# Nanobody mutations against a Verrucomicrobiota 3D domain-containing protein

The target is a 3D domain-containing protein from Verrucomicrobiota: MKLRVARLVTCATLSILFVGCAGRSLPEYEDPLPRSQFMVVRTTAYTHTESDHRPYRNSSAAGTTLDSGPVRSAAADWARWPAGTIFLILATGRLYQVDDYGWALSGRNTIDLYCPSSAEMNDWGVRRVTIQILKWGDPWKSYRILRPRREYAHVRRMLDEIHNFY

The starting nanobody, numbered sequentially along its chain, is: QVQLQESGGGLVQAGGSLRLSCAASGSTFRIYLMGWYRQAPGKLRELVAAITNKGFAYYADSVKGRFTISRDNAKNTVYLQMNSLKAEDTAVYYCNAAVTSDDQVRDYWGQGTQVTVSS

Predicted complex (target, then binder):
């Protein structure tokens, strides 16, 4: 399940005290990994069909299409891996672009990898892999994309971290 | 140890084409990633295109549809076909190769080749 702000957008209607993105605790904060060309990172997997069956909702938070082609989509904490970051998983030879984020990823050293099918997603599970960064995304472009969504606690955490890190 | 030699740069009119080559020596099929970067004066070096040993290719948005990266395993060489060149493509182009060796990963860089696109 993808915890993009889509489910939590309804929390912006603050007339109902019982509706709850404001009541949901953020994931436990992890200290960021040192910035490096090569990193060992925890990875999980997601698929379009698991999170949302609407075919035209193939768009990432960065405005790109979720993609299973030569460069696949990935979601991460954008303070740690800014939107536009390109990386390779050494073990699989697959290329990824960070183009999404989510509640469960905020403050965490986890990268969520787009898989085109549930079978591939389930086979991946949770594992630690070595990645190579080919290109770091722009943290201030990431900041500008996130800033309009600052009503959400996970977005505010990333915005604060970007100011502290960069 | 891997040595990289770029060739194919030069002066070309806008709208023209060039083909860059990068020949690797010292390691043949243990190079898991090769790529092209470019640096224009006063700018940071940027990734242009990369290709994995499994054939997956990445292209920067500014070159997608105009540039094609490919490899020739028999010659241990990676190419960048650059079509529809623009003045903004003027830069020194660098080849990069990433290798694994004995539990270590590292990359290597060529010395660069100048590409100049004139109006």
């Amino acid at each position: 399940m993808k915890l993009r702000v889509a489910r939590l957008v309804t929390c912006a209607t603050l007339s109902i005290l019982f509706v709850g993105c404001a009541g949901r605790s953020l994931p436990e904060y992890e200290d960021p990994l040192p910035r490096s060309q090569f990193m060992v990172v925890r990875t999980t997997a997601y698929t379009h069909t698991e999170s949302d069956h609407r075919p035209y909702r193939n768009s990432s938070a960065a405005g790109t299409t979720l993609d299973s082609g030569p460069v696949r989509s990935a979601a991460a904490d954008w303070a740690r891996w800014p939107a536009g970051t390109i990386f390779l998983i050494l073990a699989t030879g697959r290329l990824y672009q960070v183009d999404d984020y989510g509640w469960a990823l905020s403050g965490r050293n986890t990268i969520d990898l787009y898989c085109p099918s549930s079978a591939e997603m389930n086979d991946w599970g949770v594992r630690r892999v070595t990645i190579q960064i080919l290109k770091w995304g722009d943290p201030w472009k990431s900041y500008r994309i996130l800033r309009p969504r600052r009503e959400y606690a996970h977005v505010r955490r990333m915005l604060d971290e970007i100011h502290n890190f960069y | 140890q891997v040595q990289l030699q770029e060739s194919g740069g030069g002066l070309v009119q806008a709208g023209g084409s060039l083909r860059l080559s990068c020949a690797a020596s010292g390691s043949t099929f243990r190079i898991y990633l090769m790529g092209w970067y470019r640096q224009a004066p006063g700018k940071l070096r940027e990734l242009v295109a990369a290709i994995t040993n499994k054939g997956f290719a990445y292209y920067a948005d500014s070159v997608k549809g105009r540039f094609t990266i490919s490899r020739d395993n028999a010659k241990n060489t990676v190419y960048l076909q650059m079509n529809s060149l623009k003045a903004e493509d003027t830069a020194v182009y660098y080849c990069n190769a990433a290798v694994t060796s004995d539990d270590q990963v590292r990359d290597y860089w060529g010395q660069g080749t100048q590409v100049t696109v004139s109006s």

Every structure and binding outcome here comes from computation, not from experiment.

## CDR2 and CDR3

What happens when the starting nanobody, the first parent sequence, receives F56G/D107N in CDR2 and CDR3?

Prediction: The variant is expected to be a much weaker binder. In the parent, F56 rests against target R94 and D107 hydrogen-bonds to target Q37. The variant cannot be placed reliably on the target. Losing the aromatic ring or the negative charge could each be responsible.

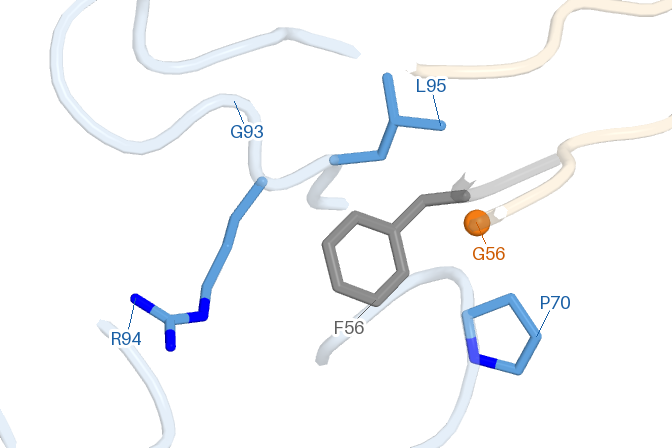
F56G beside target P70, G93, R94 and L95, with the old side chain gray, the new one orange and target residues blue. Dashes in these pictures mark polar contacts in a single prediction; a bond that most other predictions lack is treated as absent in the text.

How does the CDR3 mutation R106M fare?

Prediction: A weaker binder is expected. R106 only grazes target F38, and methionine finds no lasting contact. So marginal an interaction does little to explain the decline.

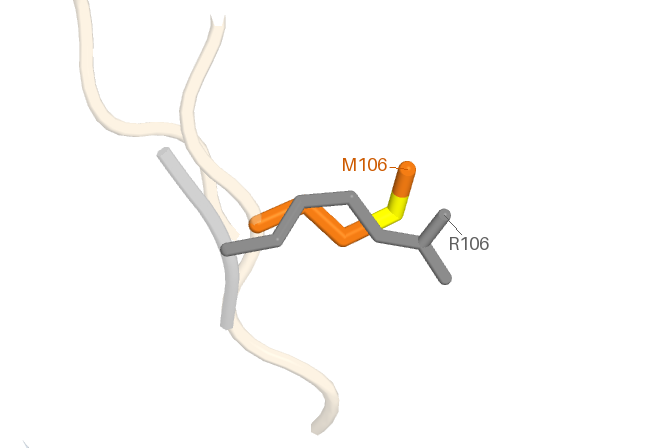
R106M, with no target residue near enough to be drawn.

What does Y58F do in CDR2?

Prediction: It is expected to give a much weaker binder. Y58 lies against target V71 and I86, whereas the variant has no dependable binding pose. Phenylalanine lacks only the hydroxyl, so that group appears important, although these hydrophobic contacts do not reveal why.

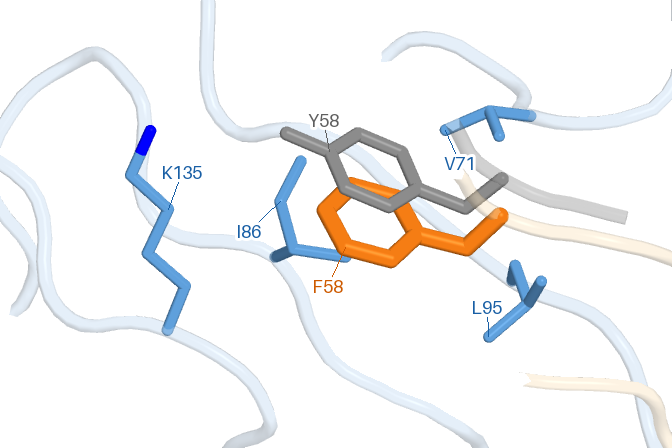
Y58F among target V71, I86, L95 and K135.

## The aromatic residues and their surroundings

How does Y32G in CDR1 compare with the parent sequence?

Prediction: This variant is expected to be a far weaker binder. Y32 sits against target L88 and L90 and hydrogen-bonds to target Q132. Glycine offers neither a ring to cover the leucines nor a polar side chain, which probably explains why no convincing complex emerges.

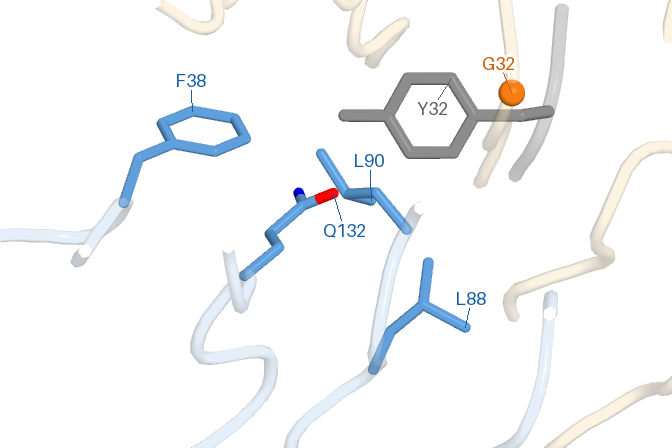
Y32G near target F38, L88, L90 and Q132.

What follows from F56Q/D107G, in CDR2 and CDR3?

Prediction: The pair is expected to make a much weaker binder. The ring that meets target R94 becomes a flexible amide, the carboxylate near target Q37 disappears, and the pose becomes uncertain. The two effects cannot be separated here.

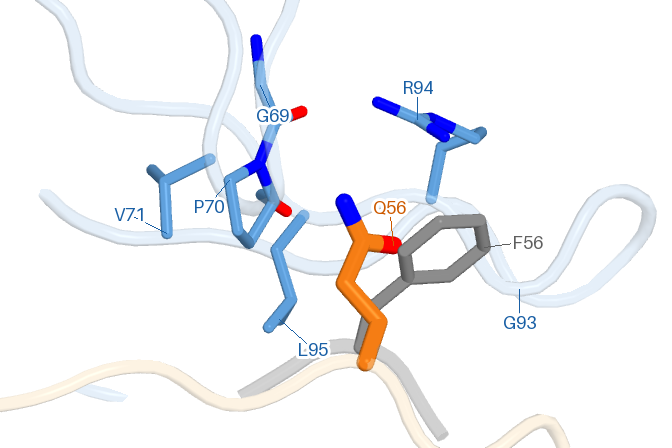
F56Q, overlaid on the parent's pose, near target P70, V71, R94 and L95.

What if CDR2 carries T52L/A57W?

Prediction: The expectation is a much weaker binder. T52 leans on target L95, while A57 just brushes target P70, V71 and L95. Both replacements are bulkier and may crowd this surface, but without a trustworthy pose that remains an inference.

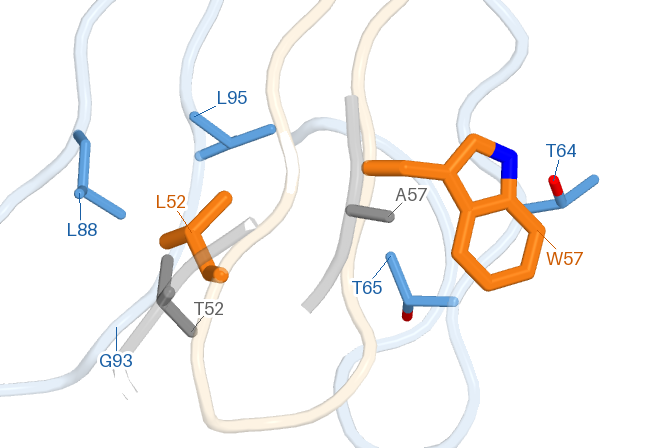
T52L/A57W with target T64, T65, L88, G93 and L95.

How does F56N perform as a lone CDR2 mutation?

Prediction: The variant is expected to be a weaker binder. Asparagine contacts target P70 but gives up the contact with target R94. A broad aromatic face plausibly suits the long arginine side chain better than a small amide does.

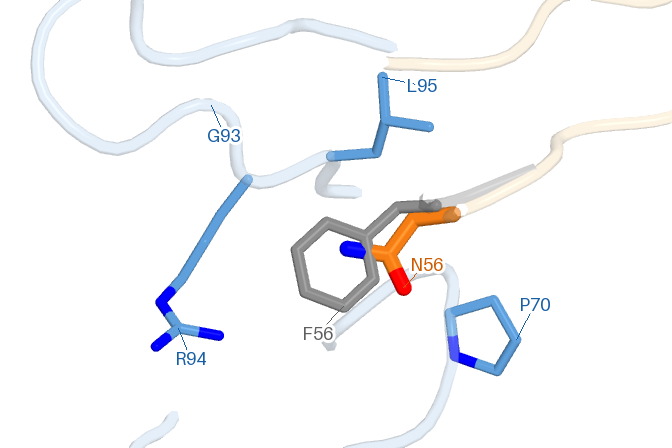
F56N beside target P70, G93, R94 and L95.

What is the effect of Y32V/Y58F, spanning CDR1 and CDR2?

Prediction: A far weaker binder is expected, with no reliable placement on the target. Valine cannot reproduce the tyrosine's hydrogen bond to target Q132 and has less reach toward target L88 and L90. However, Y58F, beside target V71 and I86, is already costly alone, so valine's share is unknown.

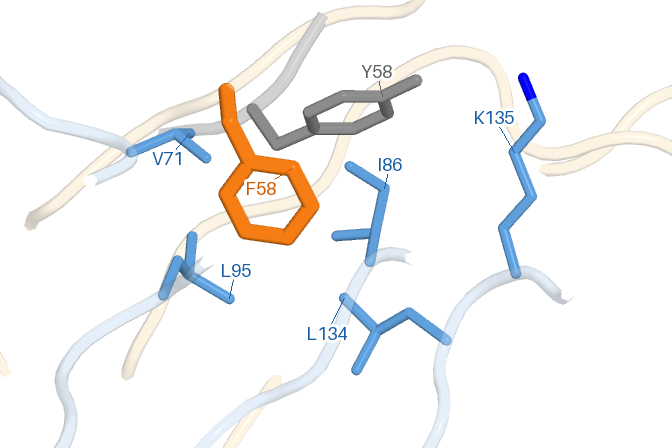
Y58F, overlaid on the parent's pose, with target V71, I86, L95, L134 and K135.

## The loops around the target's strands

Where does K54N/R106G, in CDR2 and CDR3, leave the nanobody?

Prediction: It is expected to be a stronger binder, and it becomes the parent sequence. K54's hydrogen bond to the backbone of target T92 gives way to a light touch of N54 on target T92 and G93. Glycine at 106 skims target F38, as arginine does, and binder F56 gains contact with target P70. The loops may settle more comfortably, but neither mutation can be credited alone.

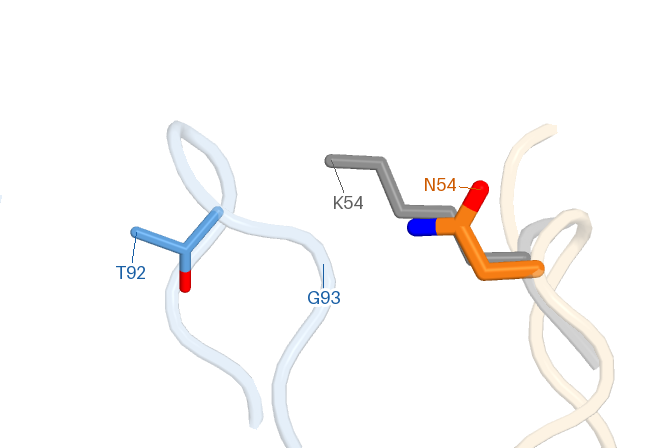
K54N next to target T92 and G93.

On this new parent, what comes of Y32F/A50S in CDR1 and CDR2?

Prediction: The result is expected to be a much weaker binder. Y32 contacts target L88, L90 and Q132, hydrogen-bonding to the last, while A50 scarcely reaches target L134. The variant's pose is unresolved. Loss of the tyrosine hydroxyl is a plausible cause, though a polar serine near the target leucine could also contribute.

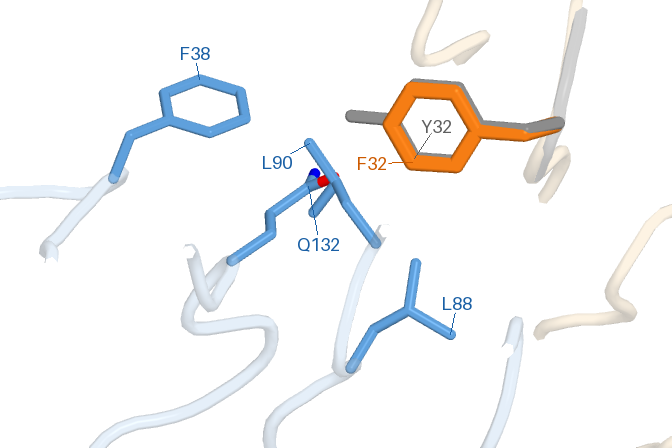
Y32F, overlaid on the parent's pose, near target F38, L88, L90 and Q132.

How does CDR2 respond to Y58W?

Prediction: The variant is expected to be a much weaker binder. Tryptophan keeps the contacts with target V71 and I86 and even adds target K135, so the contacts do not account for the drop. As with Y58F, the particular combination of ring shape and hydroxyl may be what is missing.

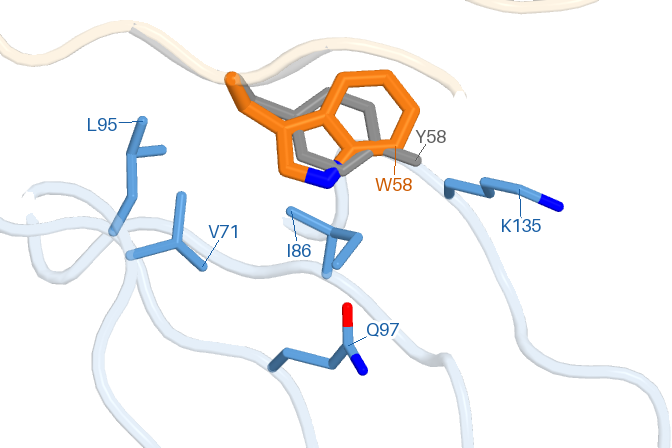
Y58W among target V71, I86, L95, Q97 and K135.

What does A98G in CDR3 change?

Prediction: A stronger binder is expected, and A98G joins the parent sequence. Alanine makes only glancing contact with target Q132, and glycine makes no persistent contact. Elsewhere, framework Y37 recovers a hydrogen bond to the backbone of target L134, also seen in the starting complex. Removing the methyl group may let the framework sit better against that strand.

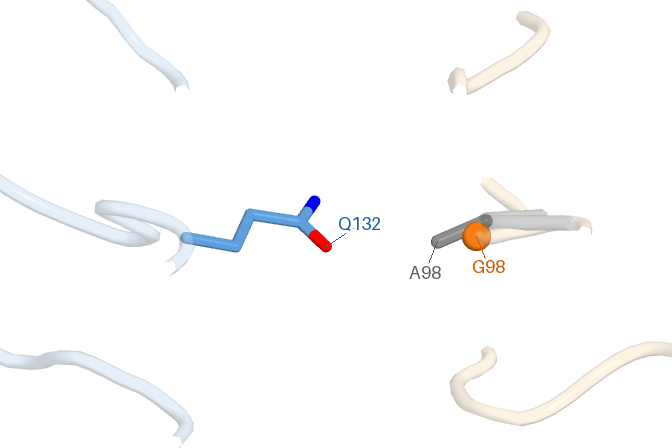
A98G near target Q132.

What happens with T52R/D107E, in CDR2 and CDR3?

Prediction: This combination is expected to be a far weaker binder. The parent sets T52 against target L95 and hydrogen-bonds D107 to target Q37, but the variant has no well-defined pose. Arginine may be too large for the threonine's space, and glutamate, while keeping the charge, may overshoot its partner.

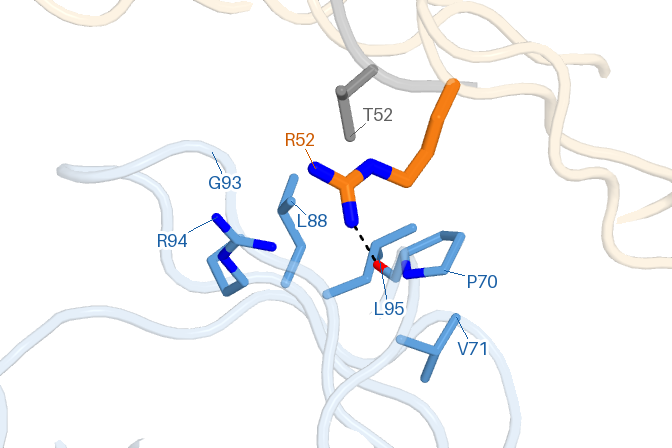
T52R with target P70, V71, L88, G93, R94 and L95.

## The face against target V71, I86 and L88

How does the CDR2 pair F56N/Y58L fare?

Prediction: It is expected to be a much weaker binder. N56 retains target P70 but loses target R94. L58 still meets target V71 and I86, yet framework L47 loses its contact with target L134. Replacing both rings may shift how this whole face sits, and F56N is already unfavorable alone on an earlier parent.

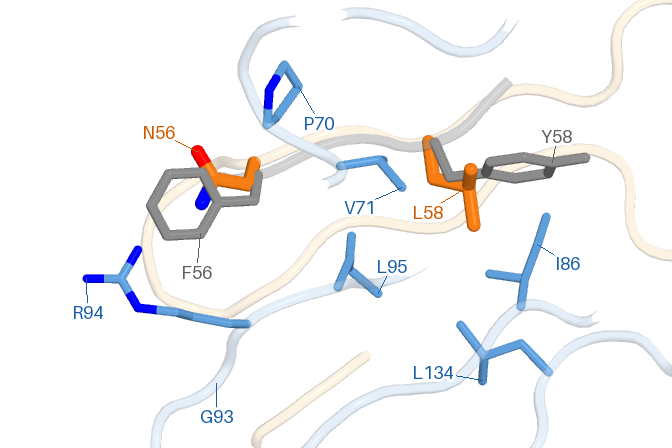
F56N/Y58L near target P70, V71, I86, R94 and L134.

What results from Y58W/G106I, in CDR2 and CDR3?

Prediction: A much weaker binder is expected. W58 again adds target K135 to its contacts with target V71 and I86. I106 loses glycine's faint contact with target F38, and binder Y37 loses its hydrogen bond to the backbone of target L134. Given its earlier result, Y58W could be enough to cause the decline.

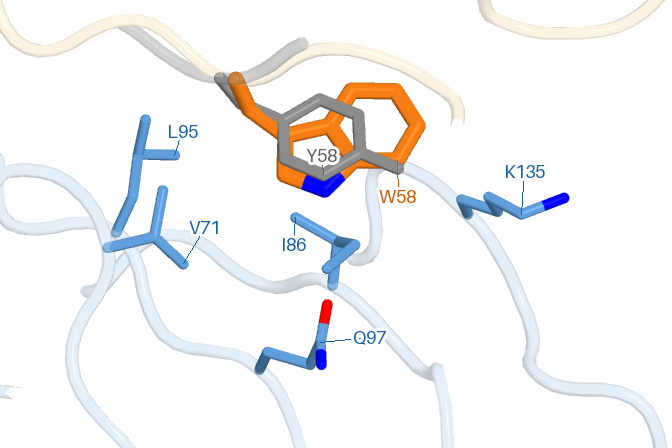
Y58W beside target V71, I86, L95, Q97 and K135.

What about L33V/N54K, which shortens a CDR1 side chain and restores the original CDR2 lysine?

Prediction: The variant is expected to be a stronger binder, and both mutations are carried forward. V33 keeps leucine's contact with target L88 but not with target L134. K54 rests on target G93, which asparagine only brushes. Binder T52 now also contacts G93 and hydrogen-bonds to its backbone. Closer seating of CDR2 may explain the gain, though neither mutation is isolated here.

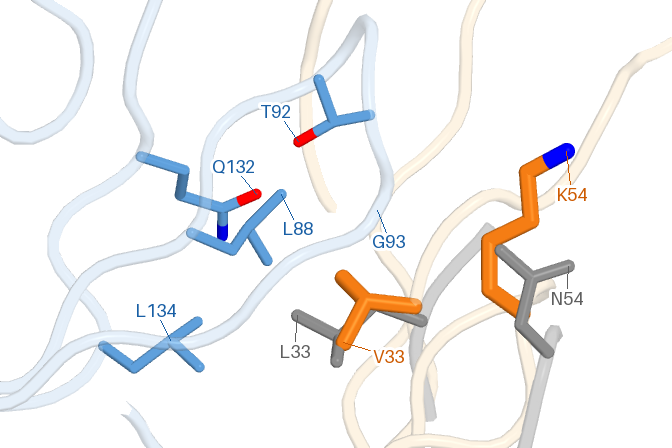
L33V/N54K with target L88, T92, G93, Q132 and L134.

How does K54V/Y58L in CDR2 compare with that parent?

Prediction: It is expected to be a much weaker binder. V54 still meets target G93, L58 still meets target V71 and I86, and binder T52 gains target L88. These contacts leave the loss unexplained. It matches every other variant that replaces Y58, although K54V may contribute.

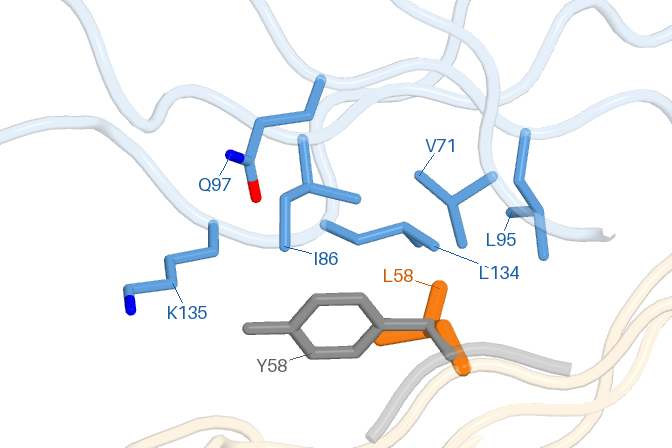
Y58L among target V71, I86, L95, Q97, L134 and K135.

## The interface as a whole

The best design carries L33V/A98G/R106G, with position 54 back at lysine, and is expected to be a much stronger binder than the starting nanobody: QVQLQESGGGLVQAGGSLRLSCAASGSTFRIYVMGWYRQAPGKLRELVAAITNKGFAYYADSVKGRFTISRDNAKNTVYLQMNSLKAEDTAVYYCNAGVTSDDQVGDYWGQGTQVTVSS

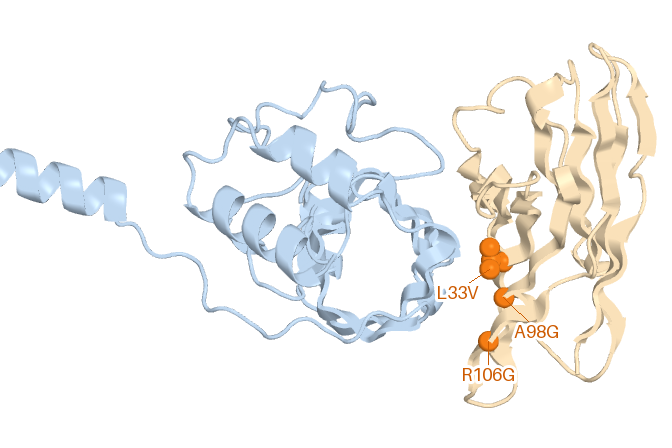
The final complex, with the target pale blue, the binder pale orange and side chains that differ from the start as orange spheres.

The predictions favor aromatic residues over the target's strands and the neighboring loop. Binder Y32 covers target L88 and L90 while hydrogen-bonding to Q132, F56 spans target P70 and R94, and Y58 lies on target V71 and I86. The preference for tyrosine is clearest at 58, where even phenylalanine or tryptophan alone brings a large predicted loss.

Around these rings, the favored design keeps a compact T52 at target G93 and L95, K54 at target G93, a hydrophobic V105 at target F38 and L90, and D107 hydrogen-bonded to target Q37. The evidence for 52 and 107 comes only from paired mutations. Framework Y37 and L47 engage the strand bearing target L134, though neither they nor V105 are varied.

The predictions also favor smaller residues at some supporting positions: glycine at 98 and, as parts of pairs, valine at 33 and glycine at 106. They argue against stripping the aromatic rings or tyrosine hydroxyls, adding bulk around 52 and 57, or placing a large hydrophobic residue at 106.